Side-chain variants of a minibinder against a Kiloniella PAS domain-containing protein

A lone phenylalanine lay among the strand leucines of the binding site on the target, a PAS domain-containing protein from Kiloniella. Nearby helices added prolines and several polar side chains to this hydrophobic surface.

Target sequence: MLEFSYPEHQQLYDYWDSKRGDRFAPCRGDIDPIDFPHLLPNLCLYKVHRNPLRYEATLMGTRVVEIWGIDYTGKFVEDIVLGPVYDQVTEQFKYVVTHKEPTLNDLDASWLDKDYVKYSRLMLPLSENGTDVDRLFVSVVLLTRETT

Starting binder sequence: MSSEELRKMINRFLWKHYGAPEANGIKLTDEEKEKMAKNTFRFYLKWKLTQKMPELLDDEEFWKRVDRIFDEVLKEFLPEWKKIMARKNQ

Backbone model:
């Protein structure tokens, strides 16, 4: 059971969960961002490409760009993260894609040489065909906020 | 997507969402609210376009028109928003 310390994560998870019903994930058409506009600045969307697995940042909210200090919308994660750090950074992406389950992690931005930036990340799968994860729906919150 | 459709979409977005960050504990200056609203609308519109009209995502003239119309609607919206907020605070 996931427990959320941030209302942004809780609200997004509850919405996502309400839209999936008995499926492991909703499709994109089940989600209408007008229903949670205050969350949009904290969100990212990734498209999952296969054979091989690659992750394209298709949308990045303005708050996420502020937290990480970079906007790589339209680029692949391997374009930003090089060498052995790529496997470390994408381990959780791969987990969500293969296990079809959300993750919640506290992380830092060392992958951007900014290890002093600490953030909480919720990652939720989306599926158009009901069997494959084709998008990752992500919420990012800076950890310096009070969590209680 | 016509300019009339964009104006209606932006106006509906602003009335639903301009005050939402502060209602959820995010403090913003007036300049920050306007900037966030525009960027958040662009996120929302991109989300819609990837589902319905993906060809517009790379259309520079379309996005110039979106930005211009957003600024026009925001200019009309802000005075009315401020009137309503002043009444609620009394």
């Amino acid at each position: 059971m996931l427990e959320f310390s941030y209302p942004e994560h809780q609200q997004l998870y509850d919405y996502w969960d309400s839209k999936r019903g008995d499926r492991f994930a909703p499709c994109r058409g089940d989600i209408d961002p007008i229903d949670f506009p205050h969350l949009l600045p904290n969100l990212c969307l990734y498209k999952v490409h296969r054979n091989p697995l690659r992750y394209e940042a298709t949308l990045m909210g303005t708050r996420v760009v502020e937290i990480w200090g970079i906007d790589y919308t339209g680029k692949f994660v391997e374009d930003i993260v090089l060498g052995p750090v790529y496997d470390q950074v994408t381990e959780q992406f791969k987990y969500v894609v293969t296990h079809k389950e959300p993750t919640l992690n506290d992380l830092d931005a060392s992958w951007l040489d900014k290890d002093y930036v600490k953030y909480s990340r919720l990652m939720l799968p989306l599926s158009e065909n009901g069997t494959d994860v084709d998008r990752l729906f992500v919420s990012v919150v800076l950890l310096t906020r009070e969590t209680t | 997507m016509s300019s009339e459709e964009l104006r209606k979409m932006i106006n509906r977005f602003l009335w639903k969402h301009y005050g939402a960050p502060e209602a959820n504990g995010i403090k913003l200056t007036d300049e920050e609210k306007e900037k966030m609203a525009k960027n958040t609308f662009r996120f929302y519109l991109k989300w819609k376009l990837t589902q319905k009209m993906p060809e517009l995502l790379d259309d520079e003239e379309f996005w110039k028109r979106v930005d211009r119309i957003f600024d026009e609607v925001l200019k009309e919206f802000l005075p009315e928003w401020k009137k309503i907020m002043a009444r609620k605070n009394q």

All structures and binding outcomes described here were computed predictions, not measurements. In the 90-residue starting binder, helix 2 ran across the target from Pro41 to Arg28, while helix 1 lay against target Ile34, Pro37 and His38. Each mutant was made from the running best, initially the starting design, and compared with it.

The first mutation, Tyr44Asn, replaced a helix 2 tyrosine that rested on target Pro33 and Ile34. Predicted affinity decreased sharply. No reliable binding pose emerged, possibly because the short, polar asparagine could not cover these nonpolar residues.

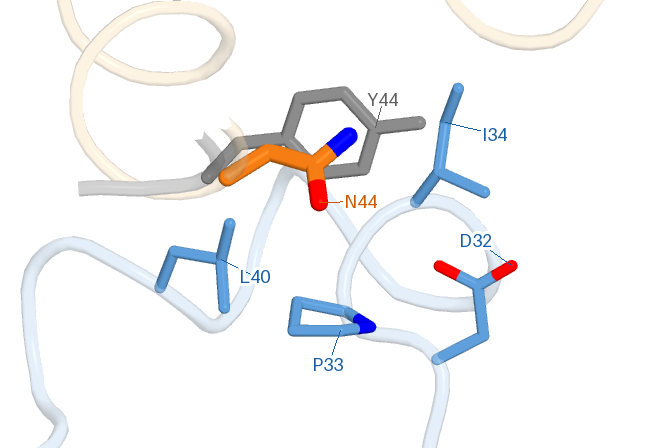
Tyr44Asn near target Pro33 and Ile34, with the old side chain in gray, the new one in orange and target residues in blue. Only one of the repeated predictions is pictured each time, with dashes for its possible hydrogen bonds; only those that persist from model to model count as bonds in the text.

Asn39Ala/Phe43His altered helix 2, where Asn39 touched target Thr62 and Phe43 lay against target Leu40, Leu43, Leu59, Met60 and Gly61. A large decrease in predicted affinity followed, and the binder could not be placed with confidence. A polar histidine probably suited the leucines poorly, although the alanine may have contributed.

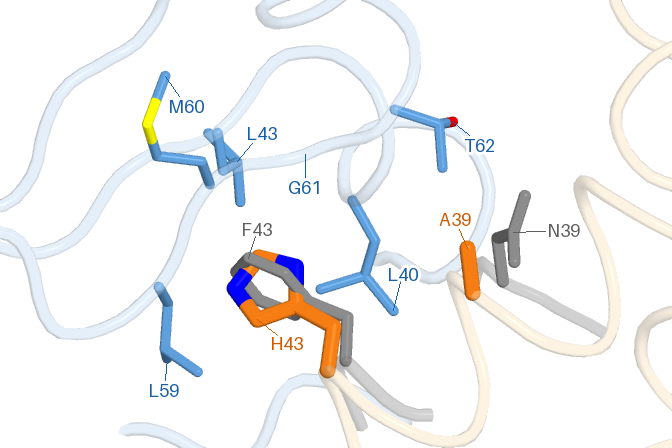
Asn39Ala/Phe43His with target Leu40, Leu43, Leu59 and Thr62.

In Asn39Tyr/Trp47Val, the same asparagine changed along with a helix 2 tryptophan that contacted target Arg28, Ile31, Pro33, Leu45, Leu59 and Phe137 and hydrogen-bonded to Arg28 through its backbone. Predicted affinity fell steeply. The complex was left undefined, and either substitution could have been responsible.

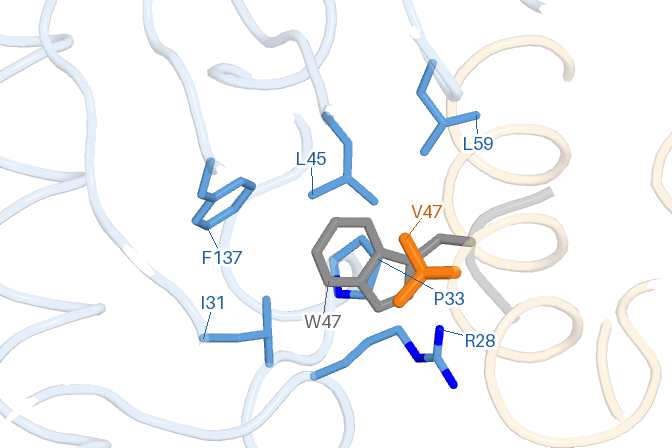
Trp47Val among target Arg28, Pro33, Leu59 and Phe137.

Phe13Tyr added a hydroxyl to a helix 1 ring that only grazed target Ile34 and Pro37. Predicted affinity was essentially unchanged, and the mutation was not kept. The tyrosine brushed target Pro37 and Leu40, apparently too peripheral to matter, while binder Met36 replaced Ala20 against target His38.

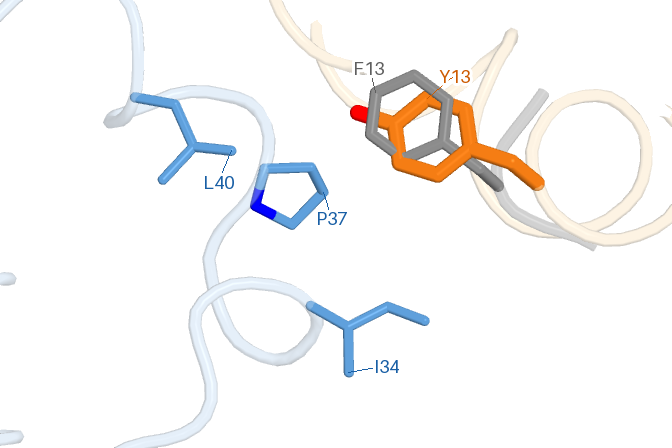
Phe13Tyr beside target Ile34, Pro37 and Leu40.

Tyr44Leu put an aliphatic side chain in place of the ring covering target Pro33 and Ile34. This greatly decreased predicted affinity and gave no dependable pose. Hydrophobicity alone thus seemed insufficient, perhaps because a flat aromatic face stacks better on proline.

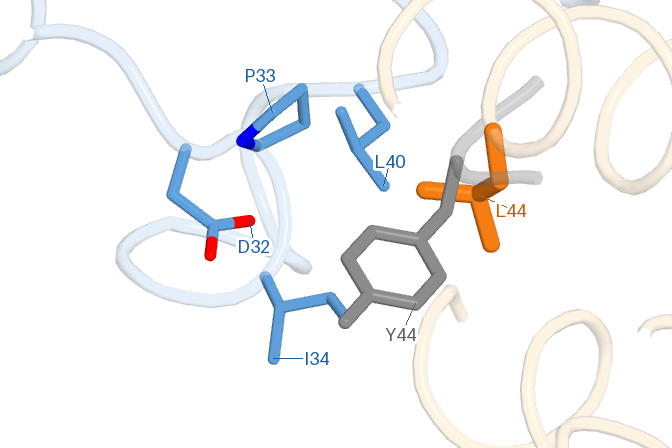
Tyr44Leu with target Asp32, Pro33 and Ile34.

Trp47Val, now alone, shortened the binder side chain that reached target Leu45, Leu59 and Phe137. The decrease in predicted affinity was large, with no convincing placement of the binder. Valine probably could not span the surface covered by the indole, and its effect sufficed to account for the Asn39Tyr/Trp47Val result.

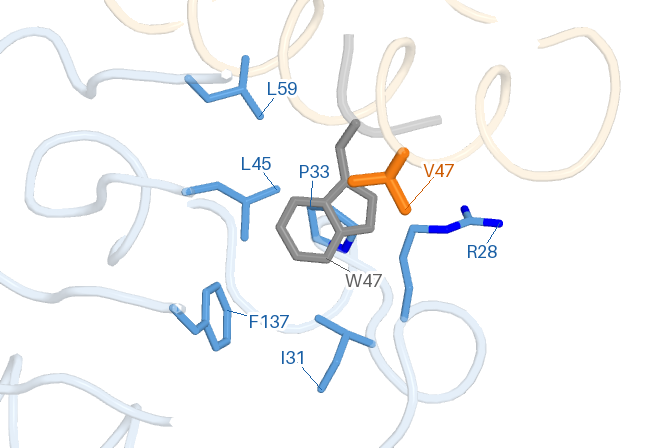
Trp47Val with target Ile31, Leu45, Leu59 and Phe137.

Met36Trp enlarged a helix 2 residue lying on target Pro41. Predicted affinity decreased. The pose was uncertain, but a rigid indole may have fitted less readily than flexible methionine.

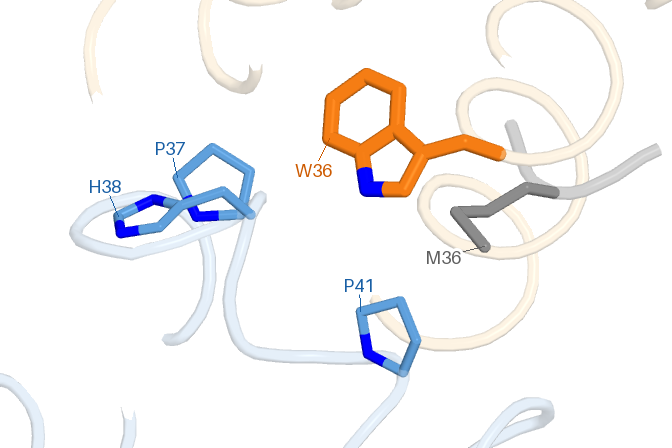
Met36Trp near target Pro37, His38 and Pro41.

Phe43Trp/Thr50Gln changed the ring facing the target leucines and a helix 2 threonine that hydrogen-bonded to target Arg28. Predicted affinity increased greatly, and this mutant became the running best. Trp43 retained the leucine contacts, exchanged target Met60 and Gly61 for Pro33 and Phe137, and hydrogen-bonded to the backbone of target Leu43, which a phenyl ring cannot do. Gln50 kept the Arg28 bond and reached the backbone of target Thr58, while binder Tyr44 gained a hydrogen bond to target Asp32. Better filling and added polar anchoring probably helped, but neither mutation was tested alone.

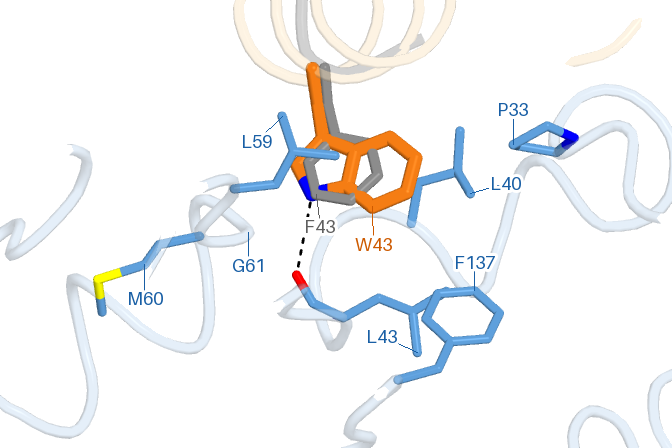
Phe43Trp among target Pro33, Leu40, Leu43, Leu59 and Phe137.

On this background, Thr40Tyr replaced a small helix 2 residue that touched target Leu40. Predicted affinity dropped far below that of the running best. No trustworthy complex was obtained, suggesting too little room for a ring there.

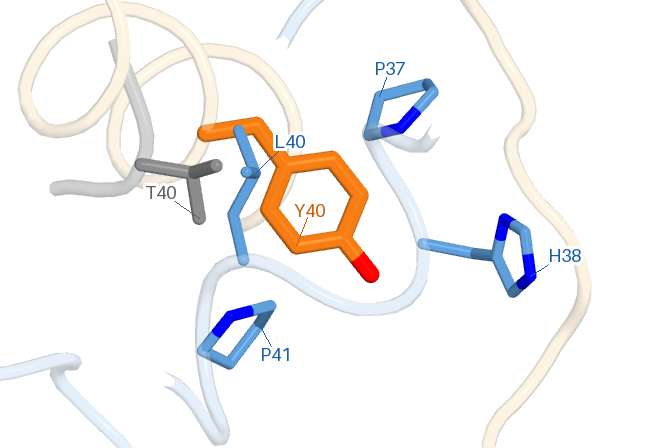
Thr40Tyr near target Pro37, Leu40 and Pro41.

Asn24Met/Gln50Tyr exchanged a helix 1 asparagine resting on target His38 and the glutamine bonded to target Arg28 and Thr58. The pair caused a steep decrease in predicted affinity and left the binding mode unresolved. Loss of the glutamine's hydrogen bonds was a plausible cause, though inseparable from the change at position 24.

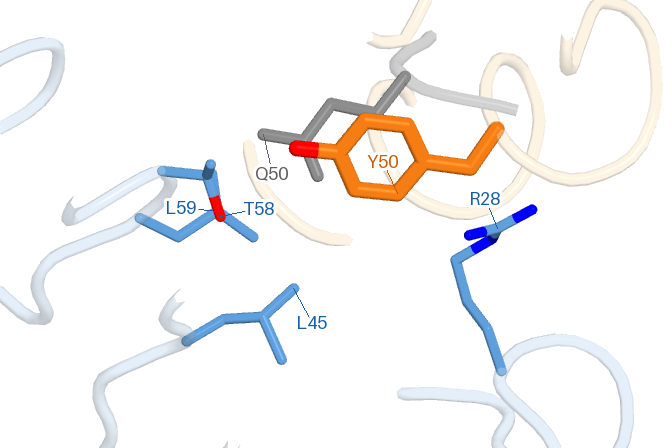
Gln50Tyr with target Arg28, Thr58 and Leu59.

Lys16Leu removed the charge from a helix 1 residue contacting target Ile34. Predicted affinity held about steady, so lysine was retained. Leucine made the same contact, presumably standing in for the hydrocarbon part of lysine.

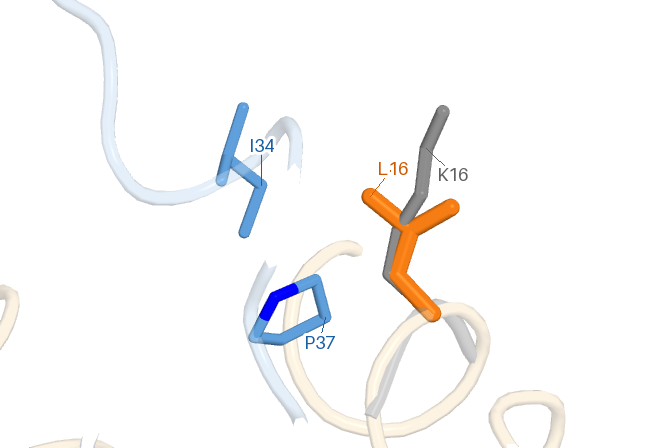
Lys16Leu beside target Ile34 and Pro37.

Thr40Ser trimmed a methyl group from the binder residue against target Leu40. An increase in predicted affinity made this the running best. Serine still touched Leu40, and on helix 1, Phe13 met target Leu40, Pro21 met target His38 and Asn24 hydrogen-bonded to target Gln11. The smaller side chain may have let that helix settle closer.

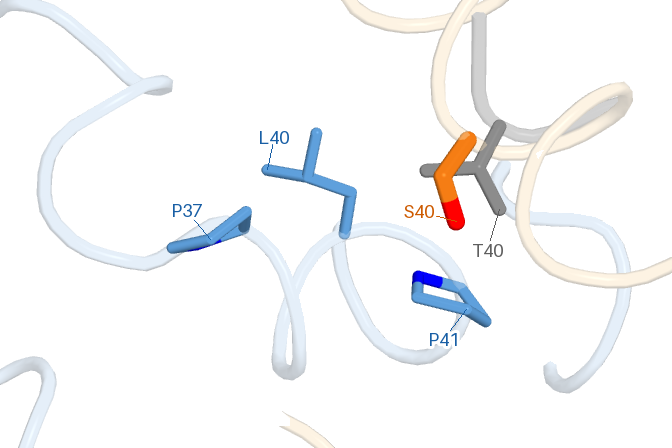
Thr40Ser with target Pro37, Leu40 and Pro41.

Trp43His replaced the indole that lay among the target leucines and bonded to the target Leu43 backbone. Predicted affinity decreased strongly. Histidine instead sat by target Gly61 and Thr62, bonding to the Met60 and Thr62 backbones, and binder Tyr44 lost its bond to target Asp32. The new polar contacts apparently could not offset the lost hydrophobic burial.

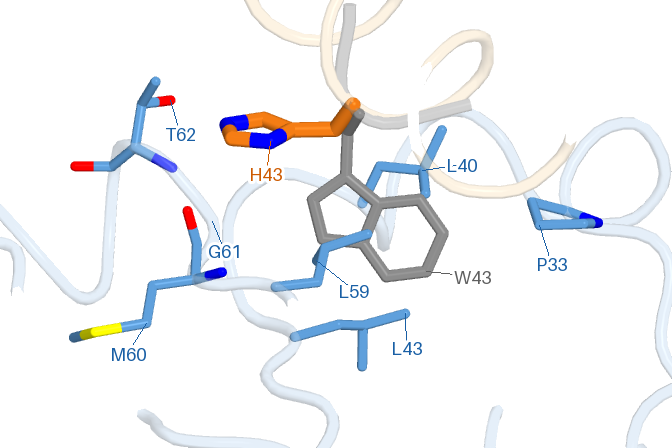
Trp43His with target Leu43, Leu59, Met60 and Thr62.

Pro21Leu/Ser40Trp changed the helix 1 proline against target His38 and the serine against target Leu40. There was a large decrease in predicted affinity. Leu21 made no persistent contact, while Trp40 lay on target Pro37, His38 and Pro41. Binder Met36 lost target His38 and Pro41, and Trp43 lost target Phe137. Bulk at position 40 may have wedged the surfaces apart, consistent with Thr40Tyr, though the leucine's share was unknown.

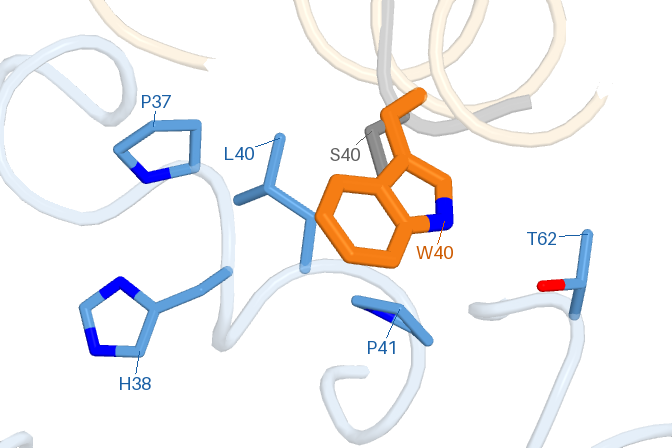
Ser40Trp near target Pro37, His38, Leu40 and Pro41.

Lys46Arg/Gln51Val varied helix 2 residues touching target Leu59 and Arg28, respectively. Little changed in predicted affinity, and neither mutation was carried forward. Both replacements kept those contacts, suggesting tolerant positions, although the salt bridge from binder Lys48 to target Asp32 disappeared.

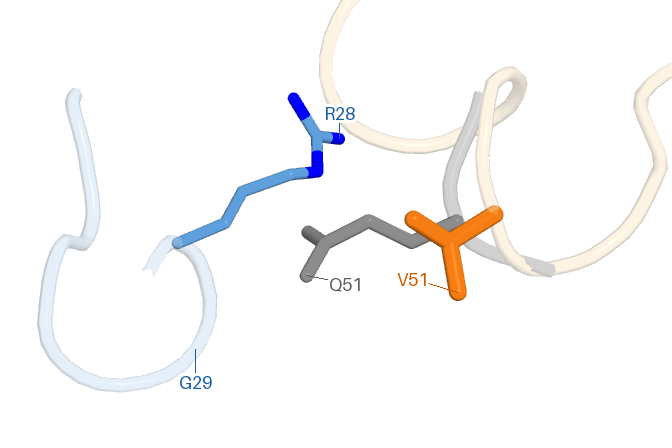
Gln51Val beside target Arg28 and Gly29.

Trp43Arg/Gln51Lys substituted positive residues for the indole among the target leucines and the glutamine beside target Arg28. Predicted affinity fell sharply. Arg43 formed a salt bridge with target Asp71, as did Lys51 with target Glu128, but position 43 no longer touched target Pro33, Leu40, Leu43 or Phe137. As with histidine, leaving that hydrophobic patch was the likely cost, though the lysine was not tested separately.

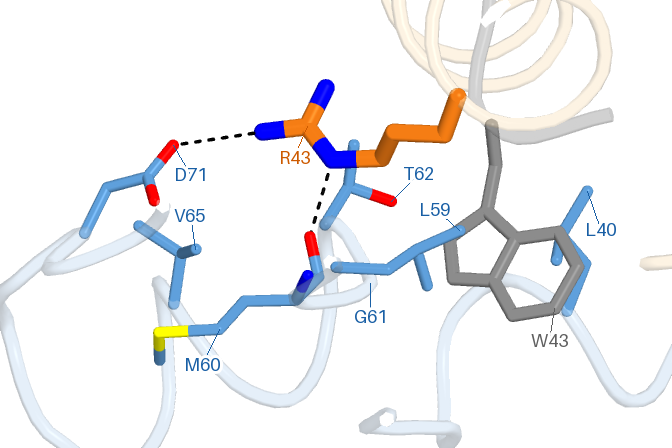
Trp43Arg with target Leu59, Met60, Thr62 and Asp71.

Pro21Val replaced the helix 1 proline lying on target His38. Predicted affinity increased, and the mutant became the running best. Valine itself only skimmed His38, so its own contacts did not explain the gain. Binder Phe13 reached target Ile34, Ala20 reached target Pro37 and Asn24 hydrogen-bonded to target His38, while the Lys48 salt bridge was lost. Removing a proline may have allowed a more regular helix.

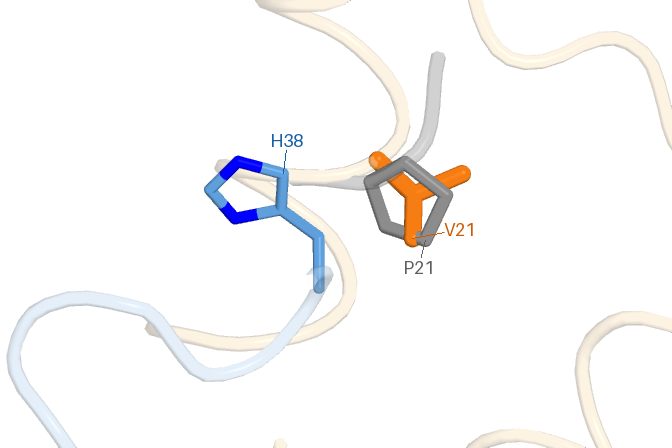
Pro21Val beside target His38.

Tyr44Arg exchanged the binder ring that covered target Pro33 and Ile34 and hydrogen-bonded to target Asp32. The result was a large decrease in predicted affinity, without a credible pose. Although arginine could in principle pair with aspartate, it seemed no more able than asparagine or leucine to replace the aromatic ring.

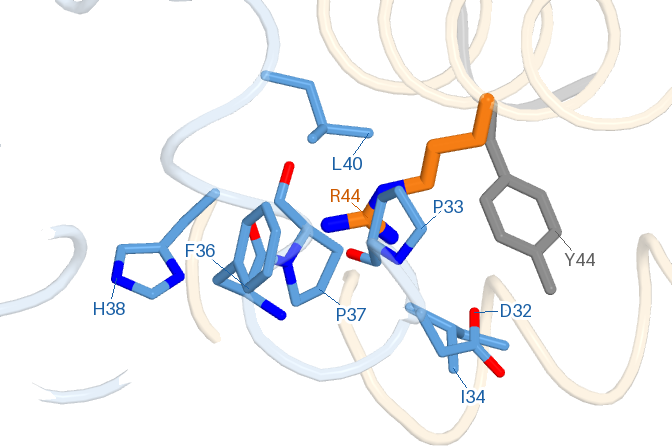
Tyr44Arg overlaid on the earlier design's pose, with target Asp32, Pro33 and Ile34.

The best design overall was Pro21Val/Thr40Ser/Phe43Trp/Thr50Gln, which had a confidently modelled interface and much higher predicted affinity than the starting binder.

Final binder sequence: MSSEELRKMINRFLWKHYGAVEANGIKLTDEEKEKMAKNSFRWYLKWKLQQKMPELLDDEEFWKRVDRIFDEVLKEFLPEWKKIMARKNQ

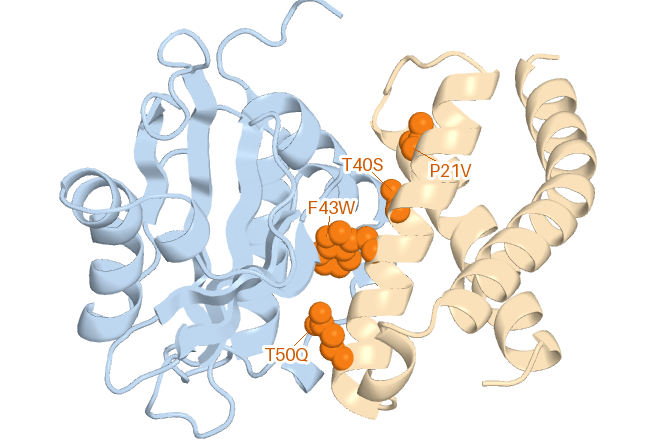
The final complex, with the target in pale blue, the binder in pale orange and side chains that differ from the start as orange spheres.

The predictions favored an interface carried by aromatic residues on binder helix 2. Tryptophans at 43 and 47 covered the target leucines, Pro33 and Phe137, while tyrosine at 44 lay over target Pro33 and Ile34 and bonded to Asp32. Around this core, they favored a small serine at 40, methionine over tryptophan at 36 and valine over proline at 21. A hydrogen-bonding glutamine fitted at 50, although its separate contribution was unknown. Binder positions 13, 16, 46 and 51 tolerated the substitutions tried, and the Lys48 salt bridge appeared dispensable. The changes to avoid were bulk at 40, loss of the ring at 44 or 47, and polar or charged replacements at 43, even when these offered new hydrogen bonds or salt bridges.